# Side-chain swaps in a minibinder for a DSBA-like protein

The target is a DSBA-like thioredoxin domain-containing protein from Lactobacillus.

Target sequence: MRMSFWMDYASPFCYIAFHKLTEAVKAVRIDQNKLDYNFRAFQIDPTATENPTQTRGEKLMQKDGLTQKQLHERFQNITEQARDAGLTINYANTLPVNTMKALRLTKWANDTQSNQKTAQLIDAIFKAYFVENQNIADNDVLVKLAKDAGLDDSSAKKILTSEEYKDVVIEDENDLANRNADAVPYFEIGHYHDEGVPTKEALIEAINNLIYQKAN

Starting binder: SIAGSDEESIARYNRYIPENTAKTRVKLADLEARLEAAGGTDPDLVKQVDRARFVIKAYALQAKLFNAML

Folding the sequences together gives this model.
Amino acid sequence: MRMSFWMDYASPFCYIAFHKLTEAVKAVRIDQNKLDYNFRAFQIDPTATENPTQTRGEKLMQKDGLTQKQLHERFQNITEQARDAGLTINYANTLPVNTMKALRLTKWANDTQSNQKTAQLIDAIFKAYFVENQNIADNDVLVKLAKDAGLDDSSAKKILTSEEYKDVVIEDENDLANRNADAVPYFEIGHYHDEGVPTKEALIEAINNLIYQKAN
Amino acid sequence: SIAGSDEESIARYNRYIPENTAKTRVKLADLEARLEAAGGTDPDLVKQVDRARFVIKAYALQAKLFNAML
């Protein structure tokens, strides 16, 4: 029973949506080993640097001439949406970076590891980016996140120092374009398919319907 | 300087999409010509044509989402 979701680590809406998916999976009263995560990648900015010199807030203040107070007001909506979902993010302090390495590592984990370890890695990368404001294009950061999620750190290092799973990330992007989606996150769970941040209740219903459909 | 880094990111992105779209359109035109020469039904060439078309759509979606983030 497969739950497909397209996302980029650069999107705070993807973080909120993944958190809601995690809550929905916990709320479903079945053997969770029967639920397969199908992580699908989509890069919003494939040209982003791996070596950031500015936070998101610094870039925006420079671009638009904002004071610190105006910057806080600009990010208030997304910060409040995250808080309403139970997440405390530091959005202004994020380091906008290339997400290809993080996405490739996640594709590797989803391909070779348990659903639990894959979900732990995804959560760890989102937290590293949005809460701890780490550089998620840095190999040492990503290897540590993989190890903390229970993944083999030497294997993670091999992925990150190679080009493995790059073509798989590109195929995921093409597959989303074929669905005529206009945004990430985008979910496909049985007959449920939609873009944007779903409610926890919509995800629970979609997962339950998937389980019922499989039993038939 | 600090003032230049965001403008450089926008300029880099604005070259990336048209340049890669144009490269893919050249590749698509070649694949379409080869498919026609092979009788229009070669399954490997059909697949490659479809993939090139989806890549162009993916660039358009990336541009849309990037601009929404600005």

All structures and binding effects here are computed rather than measured, so however plausible, they remain predictions.

## Helix 2 and the target's Gln43 loop

Problem: What do Q62H and F66H, both in binder helix 2, do together?

Solution: Predicted binding is reduced. In the parent sequence, the best design so far, Gln62 rests against target Phe42 and Pro46 and hydrogen-bonds to Glu173 and the Gln43 backbone, while binder Phe66 covers target Asp45. Histidines may fit these sites poorly, but the variant has no reliable pose, and neither swap can be blamed alone.

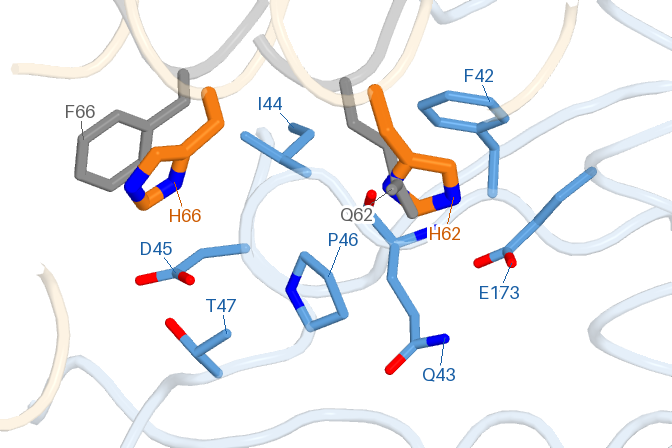
Q62H and F66H, with old side chains gray, new ones orange and target residues, including Phe42, Asp45 and Glu173, blue. The close-ups each come from a single predicted structure, whose polar contacts are dashed; the text follows the consensus of the predictions, so the two can differ.

Problem: How does Q62W fare alongside L70E, at the binder's C-terminus?

Solution: The pair is predicted to weaken binding. Binder Leu70 has no steady contact to lose, so suspicion falls on bulky tryptophan, which is unlikely to reproduce glutamine's hydrogen bonds. Without a dependable pose, that remains an inference.

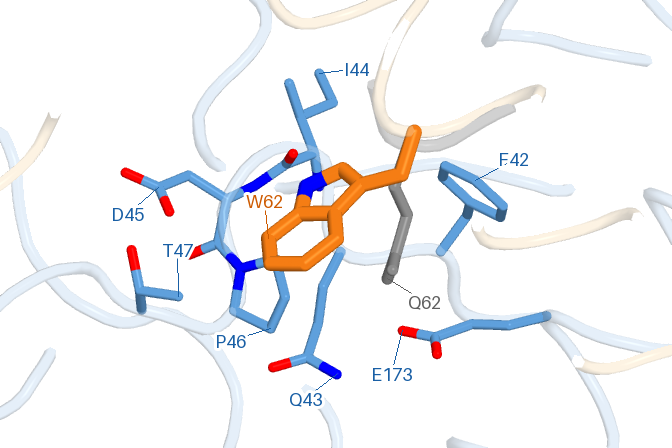
Q62W laid onto the parent's pose, near target Phe42, Gln43, Pro46 and Glu173.

Problem: What about F66V alone?

Solution: Predicted binding drops. The variant cannot be placed confidently, but short, branched valine probably lacks the reach of the ring that lies against target Asp45.

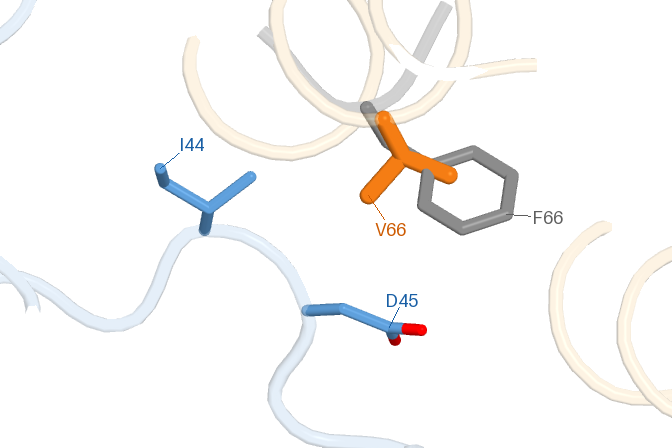
F66V beside target Ile44 and Asp45.

Problem: Does F54Q, earlier in helix 2, make a difference?

Solution: Predicted binding is unchanged. Binder Phe54 touches target Asn174 and Asn178, whereas glutamine keeps only Asn178, suggesting that the ring is dispensable. The starting design remains the parent sequence.

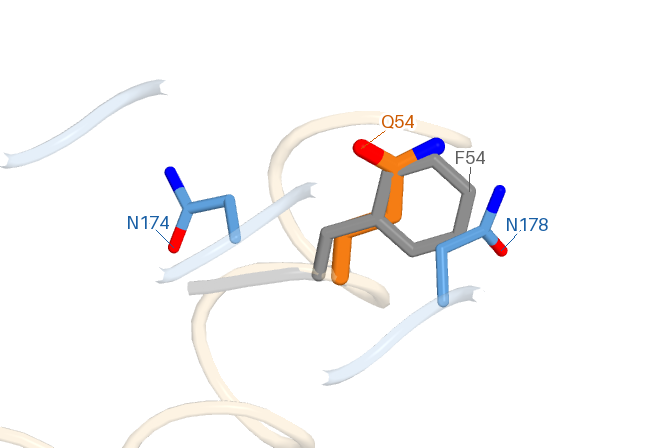
F54Q with target Asn174 and Asn178.

## Helix 1 and the N-terminal loop

Problem: What happens with S9E and R12F in binder helix 1?

Solution: Together they reduce predicted binding. Binder Ser9 only grazes target Lys59, but Arg12 lies against target Thr47 and hydrogen-bonds to its backbone. A phenylalanine side chain cannot make that bond, a plausible cost, though the pose is uncertain and the swaps are not separated.

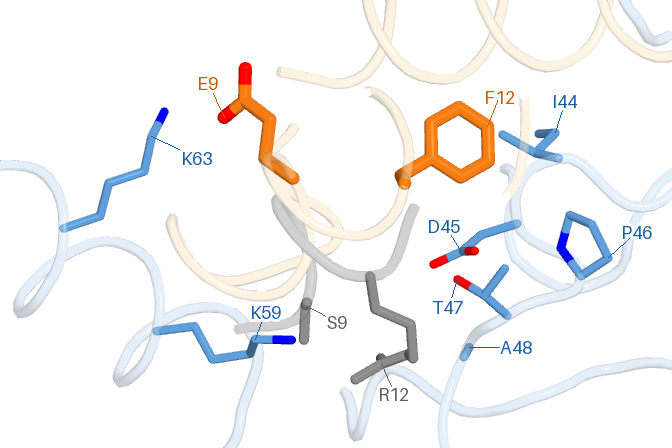
S9E and R12F laid onto the parent's pose, near target Thr47, Lys59 and Lys63.

Problem: How does D6I, in the binder's N-terminal loop, compare?

Solution: It leaves predicted binding about the same. Isoleucine keeps aspartate's contact with target Lys59 and adds Lys63, while binder Tyr13 gains a hydrogen bond to the target's Ile44 backbone. Losing a negative charge near two lysines may offset these gains. Asp6 stays.

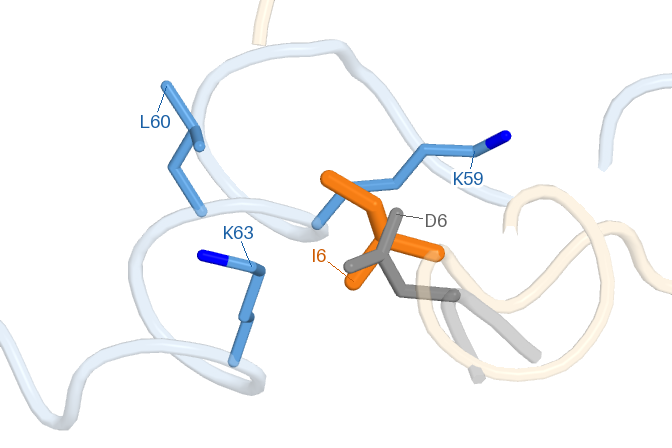
D6I with target Lys59, Leu60 and Lys63.

Problem: And A3N, in the same loop?

Solution: Predicted binding holds level. Binder Ala3 has no steady partner, and asparagine merely brushes target Lys59, apparently too little to matter. The swap is not kept.

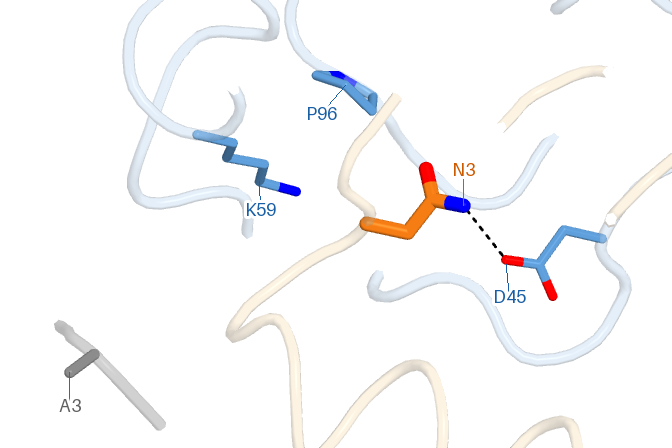
A3N, with the old binder laid onto the new pose, near target Asp45, Lys59 and Pro96.

## The Phe42 and Ile44 patch and the binder's N-terminus

Problem: What does L65I do in binder helix 2?

Solution: Predicted binding is improved, and this variant becomes the parent sequence. Isoleucine retains leucine's contacts with target Phe42, Ile44 and Ala183 and adds Asp182 and Val184. Branching nearer the backbone seems to suit this largely hydrophobic patch. Elsewhere, binder Ile2 meets target Phe75, the binder's Ala3 backbone hydrogen-bonds to target Arg56, and binder Tyr13 bonds to the target's Ile44 backbone.

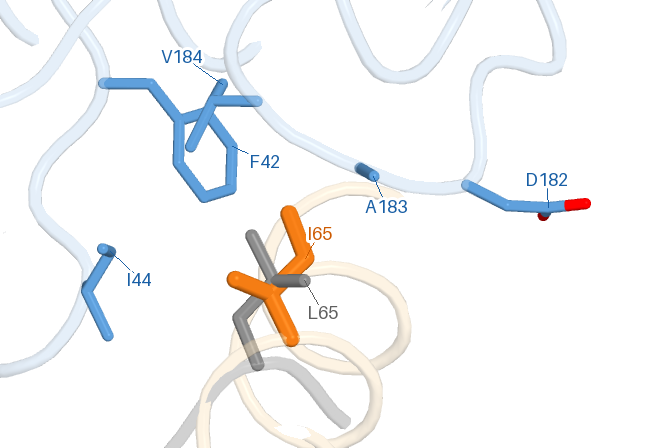
L65I among target Phe42, Ile44, Asp182, Ala183 and Val184.

Problem: What if I2L, in the N-terminal loop, accompanies the reversal I65L?

Solution: This combination is predicted to weaken binding. Binder Ile2 sits against target Phe13 and Phe75, with a backbone hydrogen bond to Tyr91, whereas Leu2 only skims Phe75. Binder Leu65 loses target Asp182, and the Ala3 bond to target Arg56 and the Phe66 contact with target Ile44 also go. Both swaps may contribute.

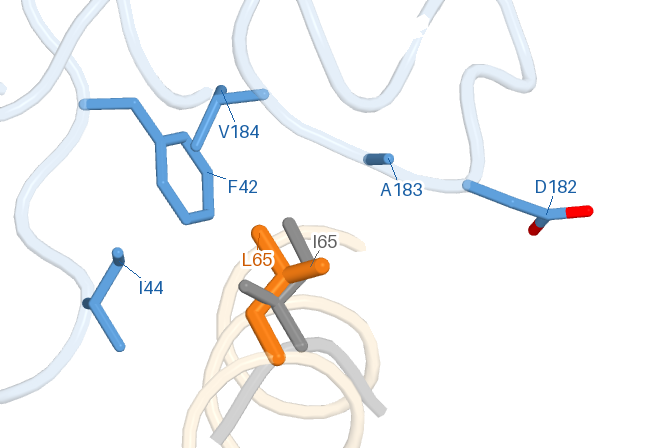
I65L with target Phe42, Ile44 and Asp182.

Problem: Does S1E, at the binder's very tip, matter?

Solution: Predicted binding is reduced. Light contacts with target Leu60 and Arg74 give way to equally light ones with target Phe13 and Tyr91. Binder Ile2 loses target Phe75, and binder Tyr13 loses its hydrogen bond, so the larger, charged residue may shift how the loop sits.

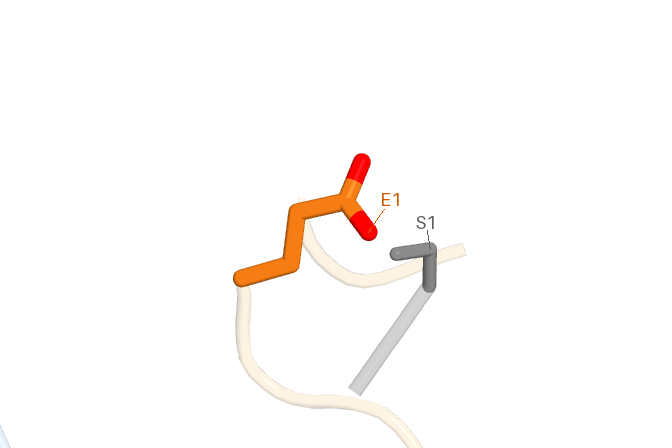
S1E, with the old binder laid onto the new pose and no target residue close enough to draw.

Problem: What comes of pairing Y59F with I65L in helix 2?

Solution: Predicted binding falls sharply, and no trustworthy pose emerges. Reverting to Leu65 gives up an earlier gain, but binder Tyr59 has no steady target contact, so the contacts do not explain the size of the loss.

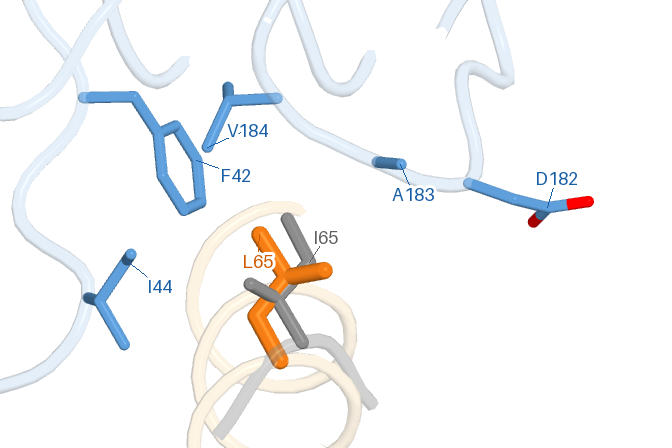
I65L near target Phe42, Ile44, Ala183 and Val184.

## Helix 1 beside target Asp45

Problem: How does the binder respond to Y13F, which removes a hydroxyl from helix 1?

Solution: Predicted binding is greatly improved, and the swap joins the parent sequence. The ring still lies against target Asp45, although the hydrogen bond to the Ile44 backbone disappears, as does binder Ile2's contact with target Phe75. These losses do not explain the gain. Perhaps stripping water from the hydroxyl costs more than its bond repays.

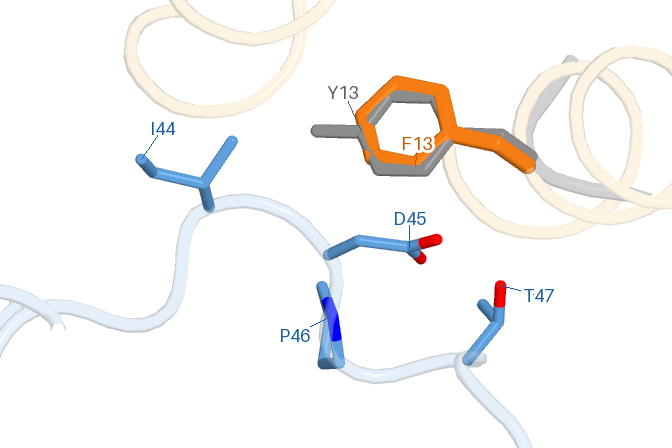
Y13F beside target Ile44, Asp45, Pro46 and Thr47.

Problem: What does S9Y do, one helical turn away?

Solution: It is predicted to weaken binding severely. Binder Ser9 hardly reaches target Lys59, yet replacing it leaves no reliable pose. A large ring may crowd this part of the interface.

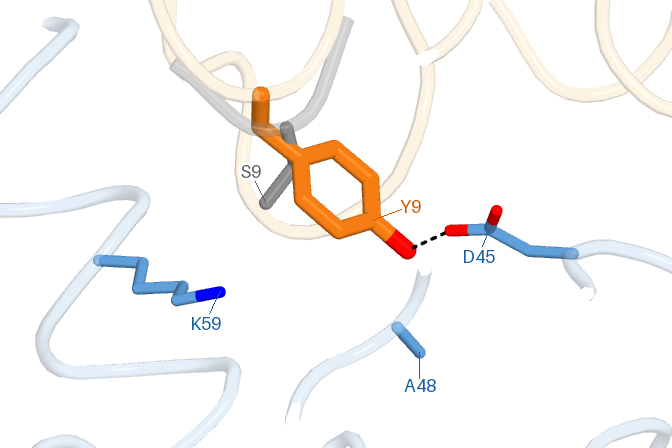
S9Y with target Asp45, Ala48 and Lys59.

## The target's Asn174 helix and the binder's N-terminal loop

Problem: What is the effect of A3F in the loop with F54R in helix 2?

Solution: Predicted binding is essentially unchanged. Binder Phe3 keeps the backbone bond to target Arg56, adds one to Tyr91, and touches Ala10, Pro12 and Ile44. Binder Arg54 retains target Asn174 and Asn178 and adds salt bridges to Glu171 and Asp175. Binder Asp6 and Glu8 also pair with target Lys59 and Lys63. However, binder Ile2 loses target Tyr91, and binder Glu7 approaches the like-charged target Asp64. Gains and costs may cancel, and neither swap is kept.

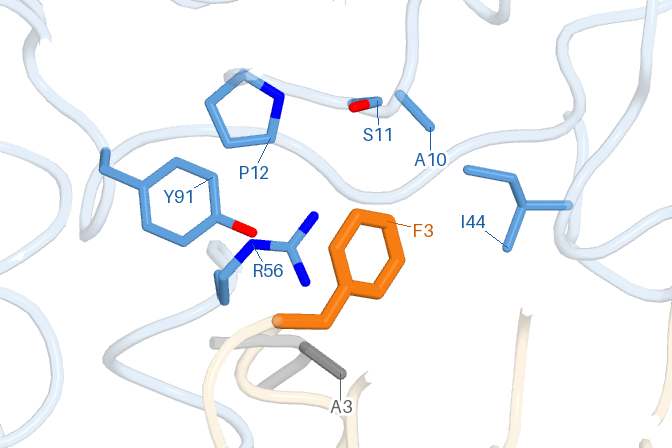
A3F near target Ala10, Pro12, Ile44, Arg56 and Tyr91.

Problem: How about A3L in the loop with V55R in helix 2?

Solution: The pair is predicted to strengthen binding, and both swaps are kept. Binder Val55 scarcely meets target Asn174, whereas arginine lies along Ile170 and Asn174, hydrogen-bonds to Asn174 and forms a salt bridge with Glu173. Binder Leu3 simply retains the backbone bond to target Arg56, and binder Phe13 gains target Pro46. A long, positive side chain reaching an acidic helix is the likelier cause, though no variant isolates it.

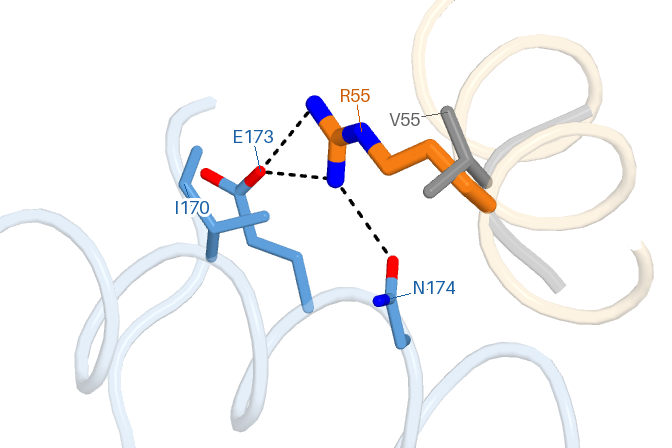
V55R with target Ile170, Glu173 and Asn174.

## The whole interface

The best design carries A3L, Y13F, V55R and L65I, and its predicted binding is much improved over the start.

Final binder: SILGSDEESIARFNRYIPENTAKTRVKLADLEARLEAAGGTDPDLVKQVDRARFRIKAYALQAKIFNAML

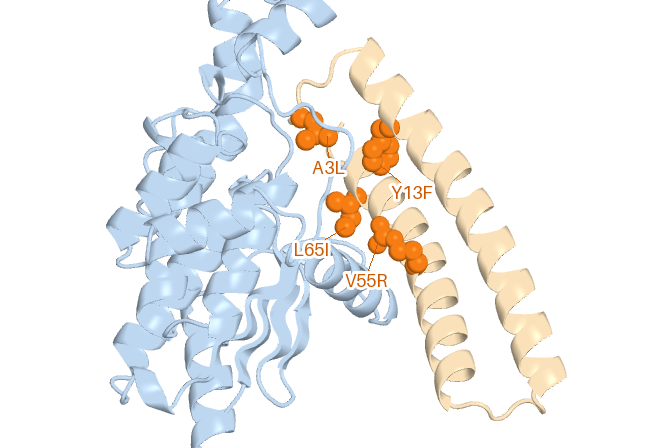
The final complex, with the target pale blue, the binder pale orange and side chains that differ from the start as orange spheres.

The predictions favor isoleucine at binder position 65, against target Phe42 and Ile44, and phenylalanine over tyrosine at position 13, against target Asp45 and Pro46. Single swaps support both, along with keeping phenylalanine over valine at 66. Paired swaps suggest, less firmly, glutamine at 62 and arginine at 12 for hydrogen bonds to the target's loop backbone, arginine at 55 for target Glu173, and isoleucine at 2 for the target's aromatic Phe13 and Tyr91. Binder Leu61 and Met69 add packing, and Arg51 and Lys64 add salt bridges, though none of these is varied.

The predictions disfavor tyrosine at binder position 9 and glutamate at position 1, while positions 3, 6 and 54 appear more tolerant. Extra contacts alone are a poor guide: the clearest predicted gains come from small changes in the shape and polarity of side chains already at the interface.